# Mutating a nanobody against Thermus Cas2

The target was the CRISPR-associated endoribonuclease Cas2 from Thermus: MAKRLYAVAYDIPDDTRRIKLANLLKSYGERVQLSVFECYLDEKLLEDLRARARRLLDLGQDALRIYPVAGRVEVLGVGPLPSPRELAVV

The starting binder was a 116-residue nanobody: QVQLQESGGGLVQPGGSLRLSCAASGDISSIFAVGWYRQSPGKQRELVATILSDGDTYHVYSVKGRFTISRENAKNAWYLQMNSLKPEDTGVYYCHAMDNDVAESWGQGTQVTVSS

Computed backbone of the complex, before any changes:
């Protein structure tokens, strides 16, 4: 299963839920803008992220969007360049 | 509850290497992710690398190819191998763990200084 780059964007009005979702996303990728993360995920990691996010969100008030990125990310201005996830050597 | 203790920081010349260690105690089975963060003087704490419990790693672009996060399964320890160090890598390095309930734990930090 190949890893793909995803952009994960959210709009969460509640401060506690927003902080927890951002903290969760730090484990999968890098914050590239205030409410946008870039994550390299295969299908298993994407399913894991969805399941954990679902436990945090209030689906009546919160929005989370997960966009697969098909090409290179263009960066104008400041911000990090994408960096893929790798399998660790133990 | 998880408690984290960093070690391995120090003073090193540019181009040198250091290996940071993070030892965990407490309820380690609940950890799904460990990361290294760094804080340079006058700046916010920033991500350096993460490793998930399944072994997948992420390194930010600025350290990719120079730094390697890893885990020693038998010792409940995580490492950051830092090679080709540059003055801009100077800062306090923190170990960070996240459990299945999205609760964070942080170590106290270890100073890394890269100076010519």
């Amino acid at each position: 299963m190949a890893k793909r780059l995803y952009a994960v964007a959210y709009d969460i009005p509640d401060d506690t839920r927003r902080i927890k979702l951002a903290n969760l996303l730090k484990s999968y990728g890098e914050r590239v803008q205030l409410s946008v993360f870039e994550c390299y995920l295969d299908e298993k990691l994407l399913e894991d992220l969805r399941a954990r996010a679902r436990r945090l969100l209030d689906l009546g008030q919160d929005a989370l969007r997960i966009y697969p990125v098909a090409g290179r990310v263009e960066v104008l201005g400041v911000g990090p360049l994408p960096s893929p996830r790798e399998l660790a050597v133990v | 509850q998880v408690q984290l203790q960093e070690s391995g920081g120090g003073l090193v010349q540019p181009g040198g290497s250091l290996r940071l260690s993070c030892a965990a105690s407490g309820d380690i089975s609940s950890i799904f992710a460990v990361g290294w963060y760094r804080q340079s003087p006058g700046k916010q704490r920033e991500l350096v690398a993460t490793i998930l419990s399944d072994g997948d790693t992420y390194h930010v672009y600025s350290v990719k190819g120079r730094f390697t996060i890893s885990r020693e399964n038998a010792k409940n320890a995580w490492y950051l191998q830092m090679n080709s160090l540059k003055p801009e890598d100077t800062g306090v390095y923190y170990c960070h763990a996240m459990d299945n309930d999205v609760a964070e734990s942080w170590g106290q930090g270890t100073q890394v200084t890269v100076s010519s």

Numbering runs sequentially along each chain rather than following an antibody scheme, and mutations are always in the binder. All structures and effects on binding described here came from computational prediction, not from experiments.

The site centered on two helical stretches of Cas2, one carrying K20, N23, L24, K26, S27 and Y28, the other K44, L45, R52, R55 and L56. Target K3, G29, E30 and Y40 extended this surface, which mixed hydrophobic side chains with polar and mostly positive neighbors.

## 1. Y58->D, N100->R, V102->W

Binder Y58 hydrogen-bonded to target E30, N100 bonded to target R52, and V102 lay against target K20, N23, L24 and L56. The variant's predicted verdict was strongly detrimental, so the starting sequence remained the working design.

It could not be placed reliably on Cas2. Repulsion between D58 and target E30, or R100 and target R52, may have contributed.

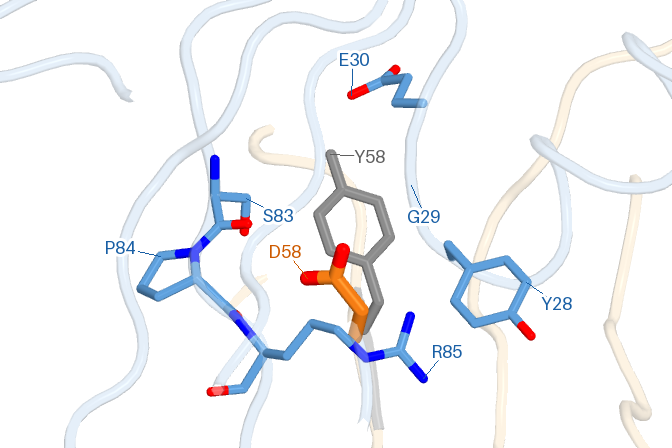
Y58->D is laid onto the earlier pose near target E30, S83 and R85, with the old side chain gray, the new one orange and the target blue. Here and below, any dashes link polar atoms that lie close in one sampled model; a bond that most other predictions lack is treated as absent in the text.

## 2. L52->W

In CDR2, L52 touched target S27, Y28 and R85. For L52->W, predicted binding was higher, and the variant became the working design.

The tryptophan hydrogen-bonded to the backbone of target S27 and rested against target L45. The pose shifted: binder T57 and Y58 engaged target K3, Y58 also met target Y40, and bonds to target R85, E86 and A88 disappeared. An indole offers both a broad hydrophobic face and a hydrogen-bond donor, which probably favored this arrangement.

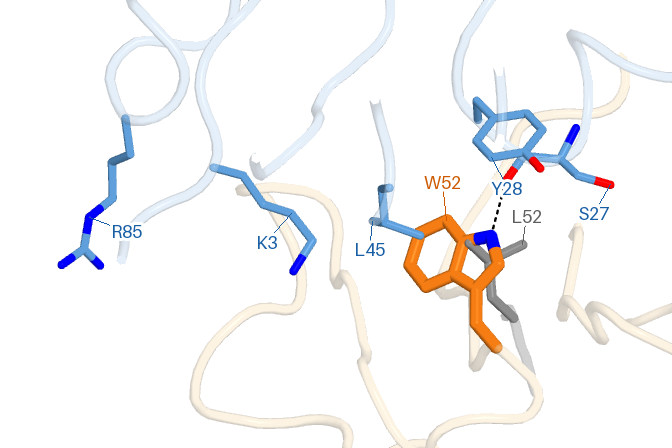
L52->W is shown with target S27, Y28, L45 and R85.

## 3. F32->L, D54->Y, M98->F

Binder F32 sat among target L24, S27, Y28 and R52, D54 formed a salt bridge with target K44, and M98 touched target N23. Introduced together, the mutations were a large setback for predicted binding and were dropped.

No dependable pose emerged. Losing either the F32 ring or the salt bridge could have mattered.

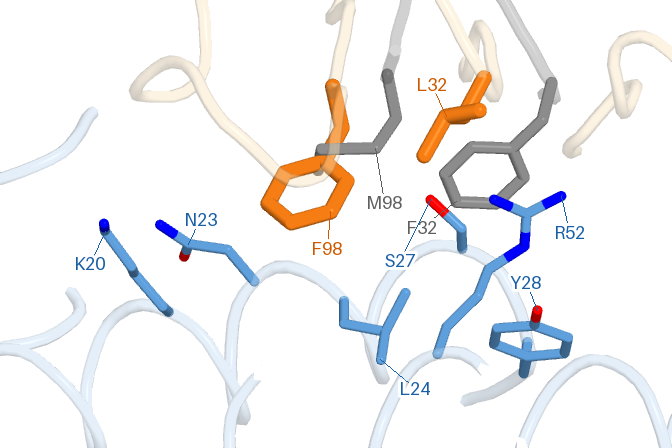
F32->L and M98->F appear with target N23, L24, Y28 and R52.

## 4. D54->P, Y58->L, V102->F

Binder D54 paired with target K44, Y58 contacted target K3 and Y40, and V102 covered the patch around target L24 and L56. Against the working design, this variant lost heavily on predicted affinity.

Its placement was uncertain, leaving no contacts to explain the loss. Proline restricts the backbone and might have distorted CDR2.

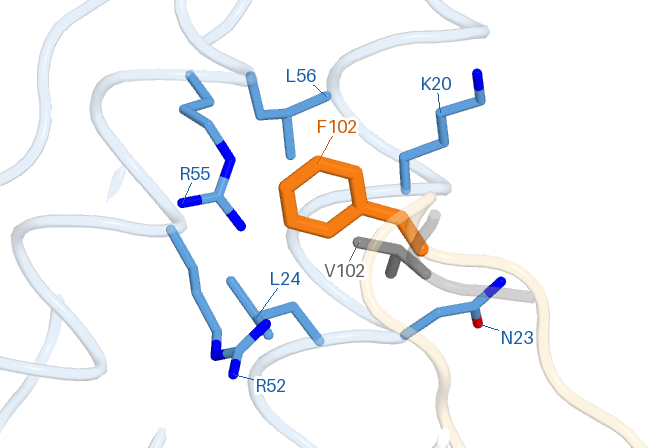
V102->F is shown among target K20, L24, R55 and L56.

## 5. W52->I

Binder W52 bonded to the backbone of target S27 and touched target L45. Following W52->I, the binder was predicted to bind more weakly, so tryptophan stayed.

Isoleucine merely touched target S27. The pose moved again, and binder T57 and Y58 lost their hold on the target's K3 and Y40 region. Like leucine, isoleucine lacks a side-chain donor and the indole's reach, which may explain why both fared worse.

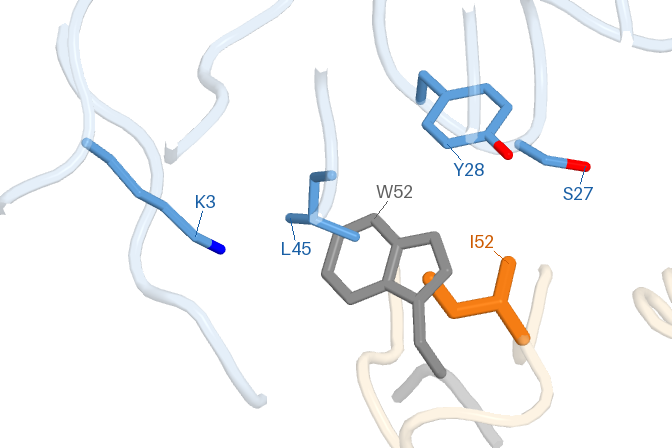
W52->I appears with target K3, S27, Y28 and L45.

## 6. A103->D

In CDR3, A103 had no persistent contact with Cas2. After A103->D, predicted affinity was roughly at parity with the working design, which kept alanine.

The aspartate formed a salt bridge with target K20. Such pairs often repay little more than the cost of shedding water, a possible reason for the tie.

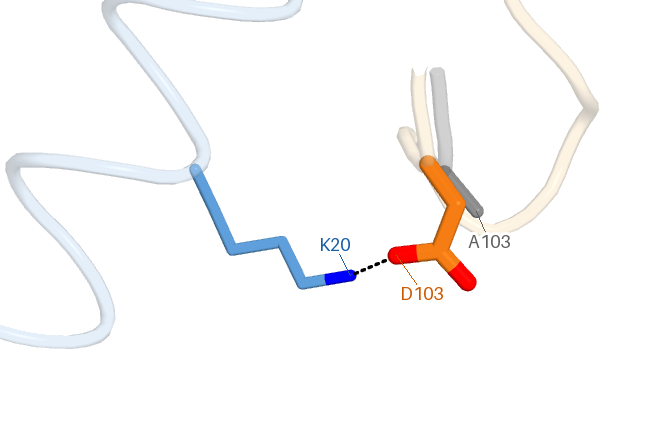
A103->D is shown beside target K20.

## 7. D56->Y, T57->D, Y58->H

All three binder residues engaged target K3: D56 by a salt bridge, T57 through its backbone, and Y58 by packing. D56 also lay near the like-charged target D42. The computed verdict was strongly detrimental.

There was no trustworthy pose. Disturbing this part of CDR2 perhaps outweighed any relief of charge repulsion.

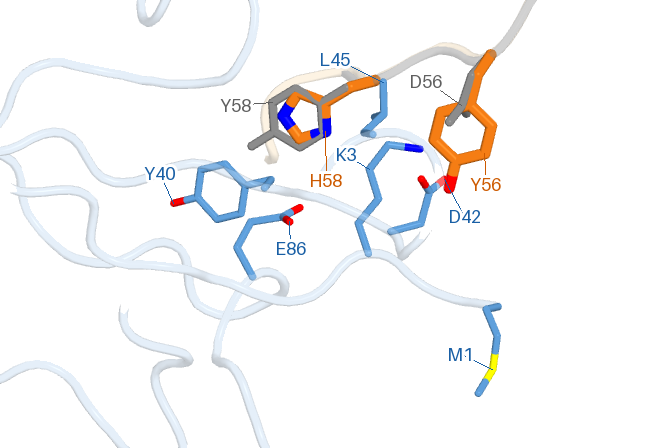
D56->Y and Y58->H are laid onto the earlier pose near target K3, Y40 and D42.

## 8. A33->N, Y58->H, E104->N

Binder A33 grazed target S27, Y58 leaned on target K3 and Y40, and E104 formed a salt bridge with target K26. For this combination, predicted binding was much lower.

The complex was too uncertain to interpret. Removing the charge at 104 and shrinking the ring at 58 were both plausible costs.

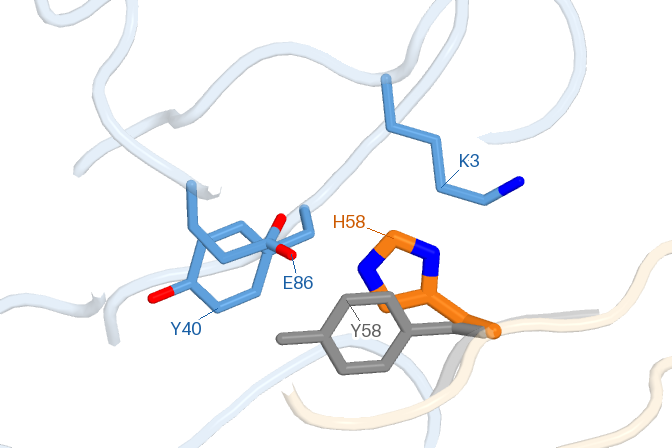
Y58->H is laid onto the earlier pose beside target K3, Y40 and E86.

## 9. F32->Y, W52->F, Y58->F

Binder F32 nestled against target L24, S27, Y28 and R52, W52 engaged target S27 and L45, and Y58 met target K3 and Y40. Introduced into the working design, these swaps were a major setback for modelled binding.

No reliable pose was found, although every position stayed aromatic. Ring size or the placement of polar groups apparently mattered at one or more of them.

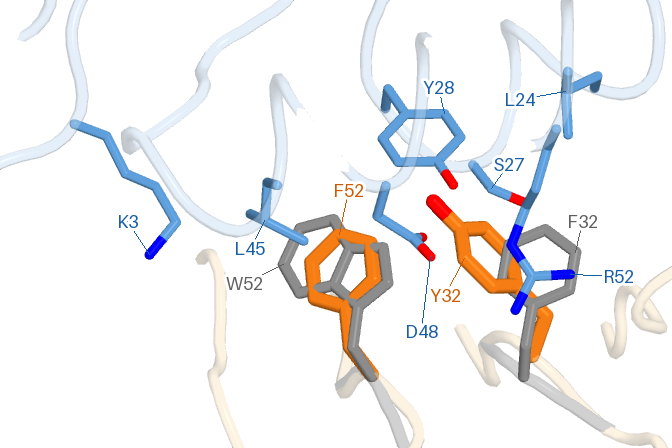
F32->Y and W52->F are laid onto the earlier pose with target L24, S27, Y28 and L45.

## 10. M98->N

In CDR3, M98 rested against target N23. Against the working design, M98->N won on predicted affinity by a wide margin and was carried forward.

Asparagine hydrogen-bonded to target S27 and to the backbone of target N23. A short amide likely suited this polar spot better than methionine. Binder L47 also settled against target G29, although binder E46 came near the like-charged target E30.

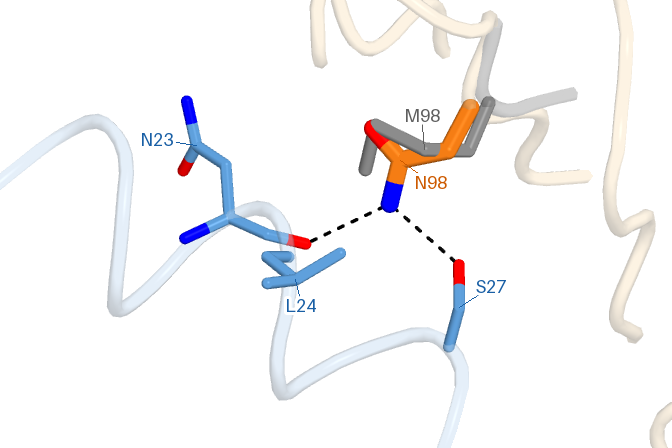
M98->N is shown with target N23, L24 and S27.

## 11. A103->V

Binder A103 now brushed target K20. Following A103->V, the binder was expected to bind about as strongly as before, and alanine stayed.

Valine made the same glancing contact, suggesting that its extra bulk found little to cover.

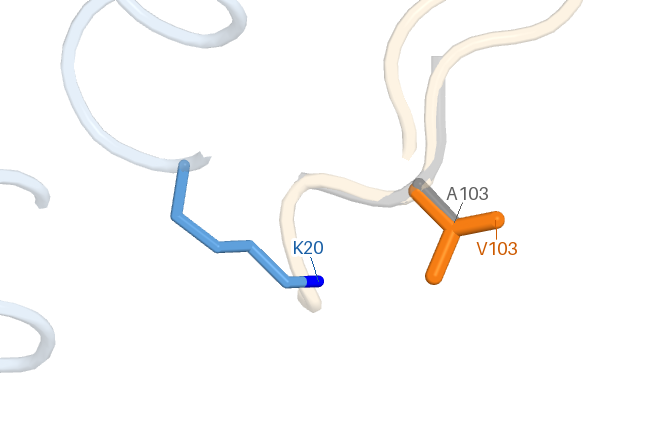
A103->V appears beside target K20.

## 12. D54->G, V102->W, A103->D

Binder D54 paired with target K44, V102 contacted target K20, N23, L24 and L56, and A103 skimmed target K20. After these mutations, the binder showed a gain in predicted affinity, and all three entered the working design.

W102 still covered the target's leucines, reached R55 and hydrogen-bonded to the R52 backbone. D103 bridged to target K20, while G54 made no lasting contact. Binder Y37 and T50 gained bonds to the target backbone, as W52 lost its bond to target S27 and D56 its bridge to target K3. Since A103->D alone had been neutral, tryptophan was a plausible contributor, but its effect was not isolated.

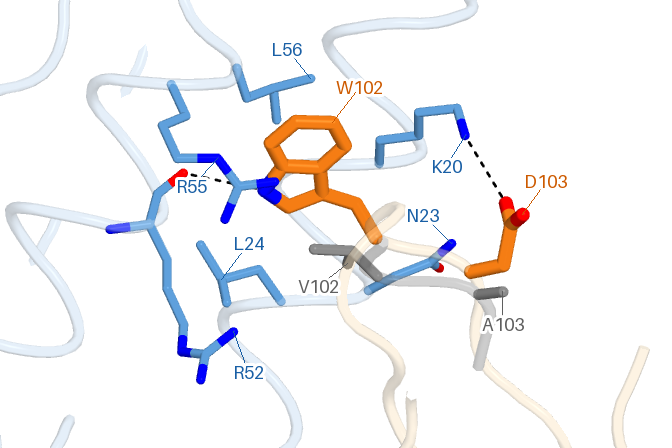
V102->W and A103->D are shown with target K20, L24, R52, R55 and L56.

## 13. W52->F, N98->M, W102->V

Binder W52 lay against target Y28 and L45, N98 bonded to target N23 and S27, and W102 spanned both helices. The predicted verdict was strongly detrimental.

F52 kept similar packing, but M98 and V102 lacked their predecessors' hydrogen bonds, and binder Y37 lost contacts with target K26 and G29. Given step 10, reverting position 98 probably explained part of the loss.

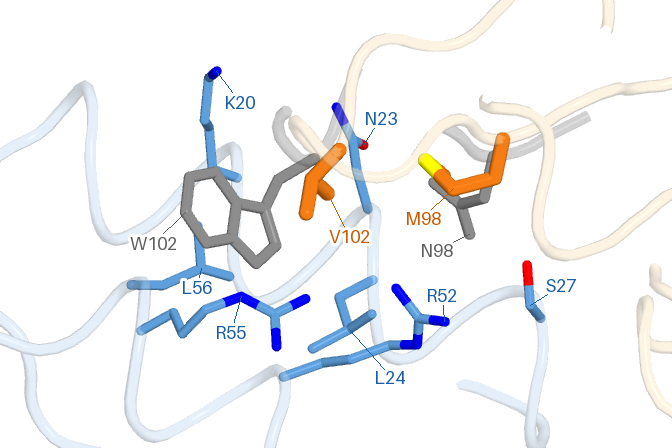
W102->V and N98->M appear with target N23, S27, R52 and L56.

## 14. F32->P, Y58->R, N100->D

Binder F32 touched target L24, Y28 and R52, Y58 met target K3 and Y40, and N100 bonded to target R52. For this variant, computed binding was far lower.

Its position on Cas2 was unresolved. Losing the F32 ring, or bringing arginine near target K3, could have been responsible.

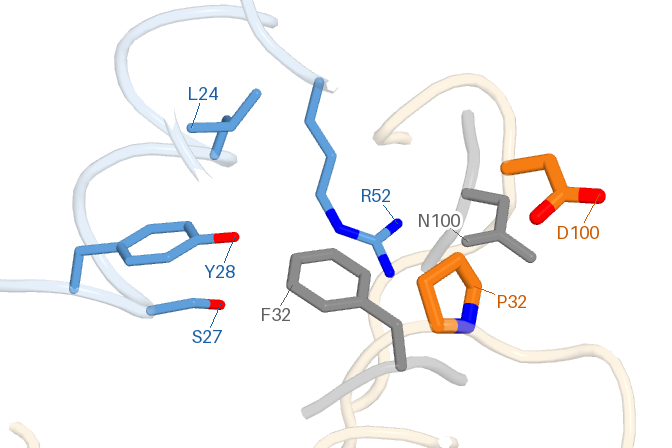
F32->P and N100->D are shown with target L24, Y28 and R52.

## 15. F32->G

In CDR1, F32 contacted target L24 and Y28 on one helix and R52 on the other. Introduced alone, F32->G was a large setback for predicted binding.

Glycine made no stable contact, and binder N100 and W102 lost their hydrogen bonds to target R52. The ring therefore seemed to support CDR3's contacts as well as making its own.

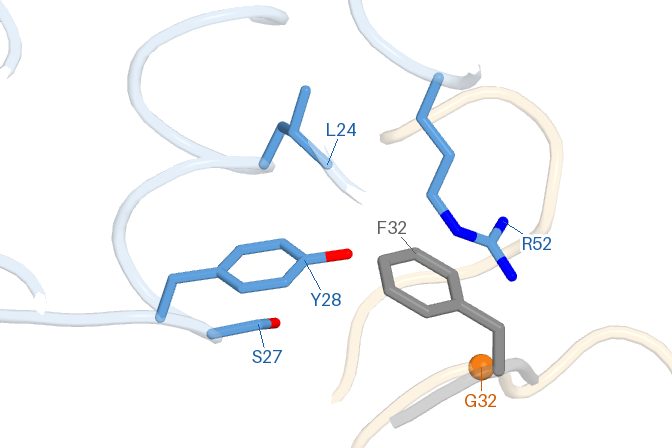
F32->G appears with target L24, S27, Y28 and R52.

## 16. F32->V

This step exchanged the same ring, lying against target L24, Y28 and R52, for a branched side chain. Against the working design, F32->V lost badly on predicted affinity.

Valine also failed to hold any contact, and the same bonds to target R52 vanished. Hydrophobicity was apparently insufficient without phenylalanine's reach or shape.

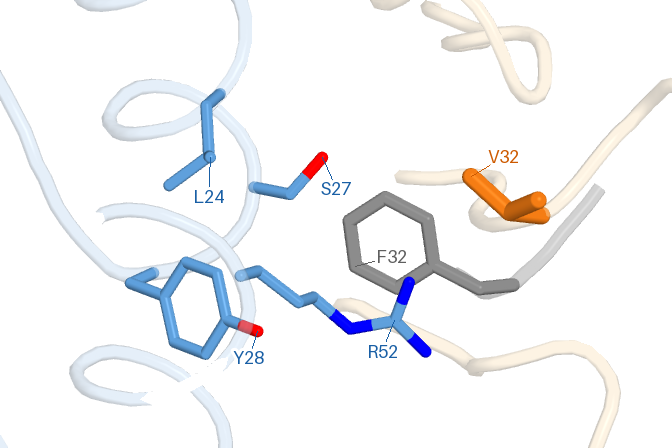
F32->V is shown with target L24, S27, Y28 and R52.

## 17. G54->H, T57->N, E104->D

Binder G54 had no regular partner, the T57 backbone bonded to target K3, and E104 touched target N23 and K26, pairing with the lysine's charge. Following these mutations, the binder was predicted to bind more weakly.

H54 touched target K44, while binder D56 switched from that lysine to target K3 and approached target D42. N57 kept the backbone bond, and D104 kept the salt bridge but not the packing against target K26. The shorter acid or the rearranged charges might account for the decline.

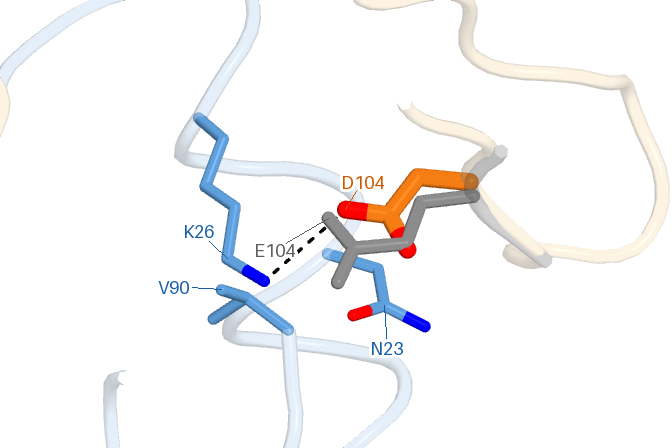
E104->D appears with target N23, K26 and V90.

## 18. G54->L, N100->S, W102->F

Binder G54 lacked steady contacts, N100 bonded to target R52, and W102 bonded to that arginine's backbone while covering target L24 and L56. After these mutations, the binder showed a loss in predicted affinity, and the working design stood.

L54 touched target K44 and D48, and binder D56 again neared target D42. S100 had no lasting contact, and F102 kept much of the packing without the bond to target R52. Losing hydrogen bonds to that residue was a likely cost, though no mutation was tested separately.

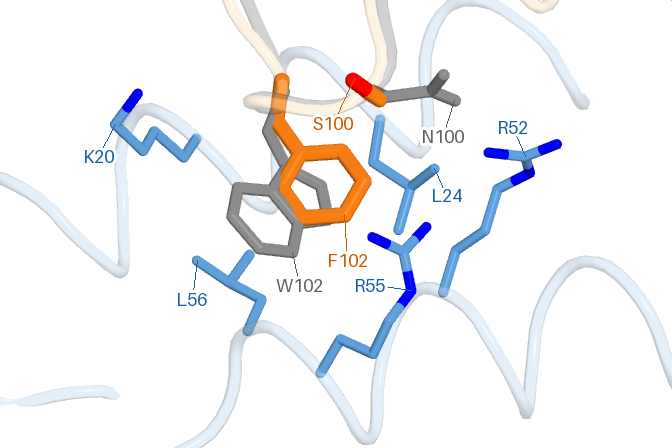
W102->F and N100->S are shown with target K20, L24, R52 and L56.

## What Cas2 wants from a binder

The best design combined L52->W, D54->G, M98->N, V102->W and A103->D. It had a confidently modelled interface and was predicted to bind far better than the start.

Its sequence was: QVQLQESGGGLVQPGGSLRLSCAASGDISSIFAVGWYRQSPGKQRELVATIWSGGDTYHVYSVKGRFTISRENAKNAWYLQMNSLKPEDTGVYYCHANDNDWDESWGQGTQVTVSS

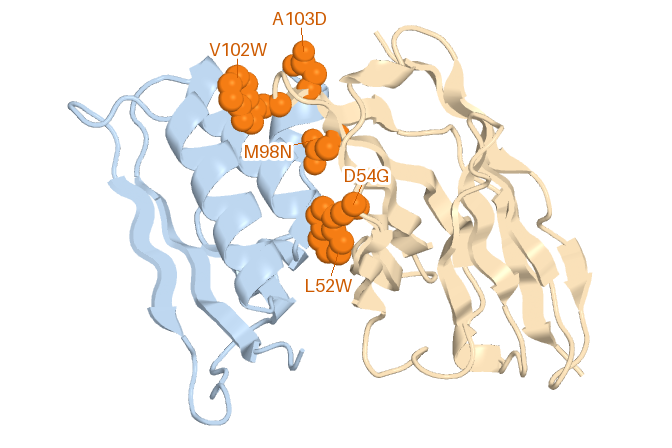
The whole final complex shows Cas2 in pale blue and the nanobody in pale orange, with side chains that differ from the start as orange spheres.

The predictions favored large aromatic side chains against the target's helices: binder F32 on target L24, Y28 and R52, W52 on target Y28 and L45, and W102 on target L24, R55 and L56. They also strongly favored asparagine over methionine at binder position 98, bonding to target N23 and S27. Single mutations supported the choices at 32, 52 and 98, whereas the case for W102 rested on combinations.

Around this core, binder D56, D103 and E104 paired with target K44, K20 and K26, respectively, though changing position 103 alone made little predicted difference. Binder Y37 and T50 bonded to the target backbone, N100 to target R52, and Y58 lay against target K3 and Y40.

The predictions disfavored small residues at binder position 32 and leucine or isoleucine at 52. Replacing Y58 or N100, or adding bulk at 54, also fared poorly, but always alongside other mutations, so those warnings were less certain.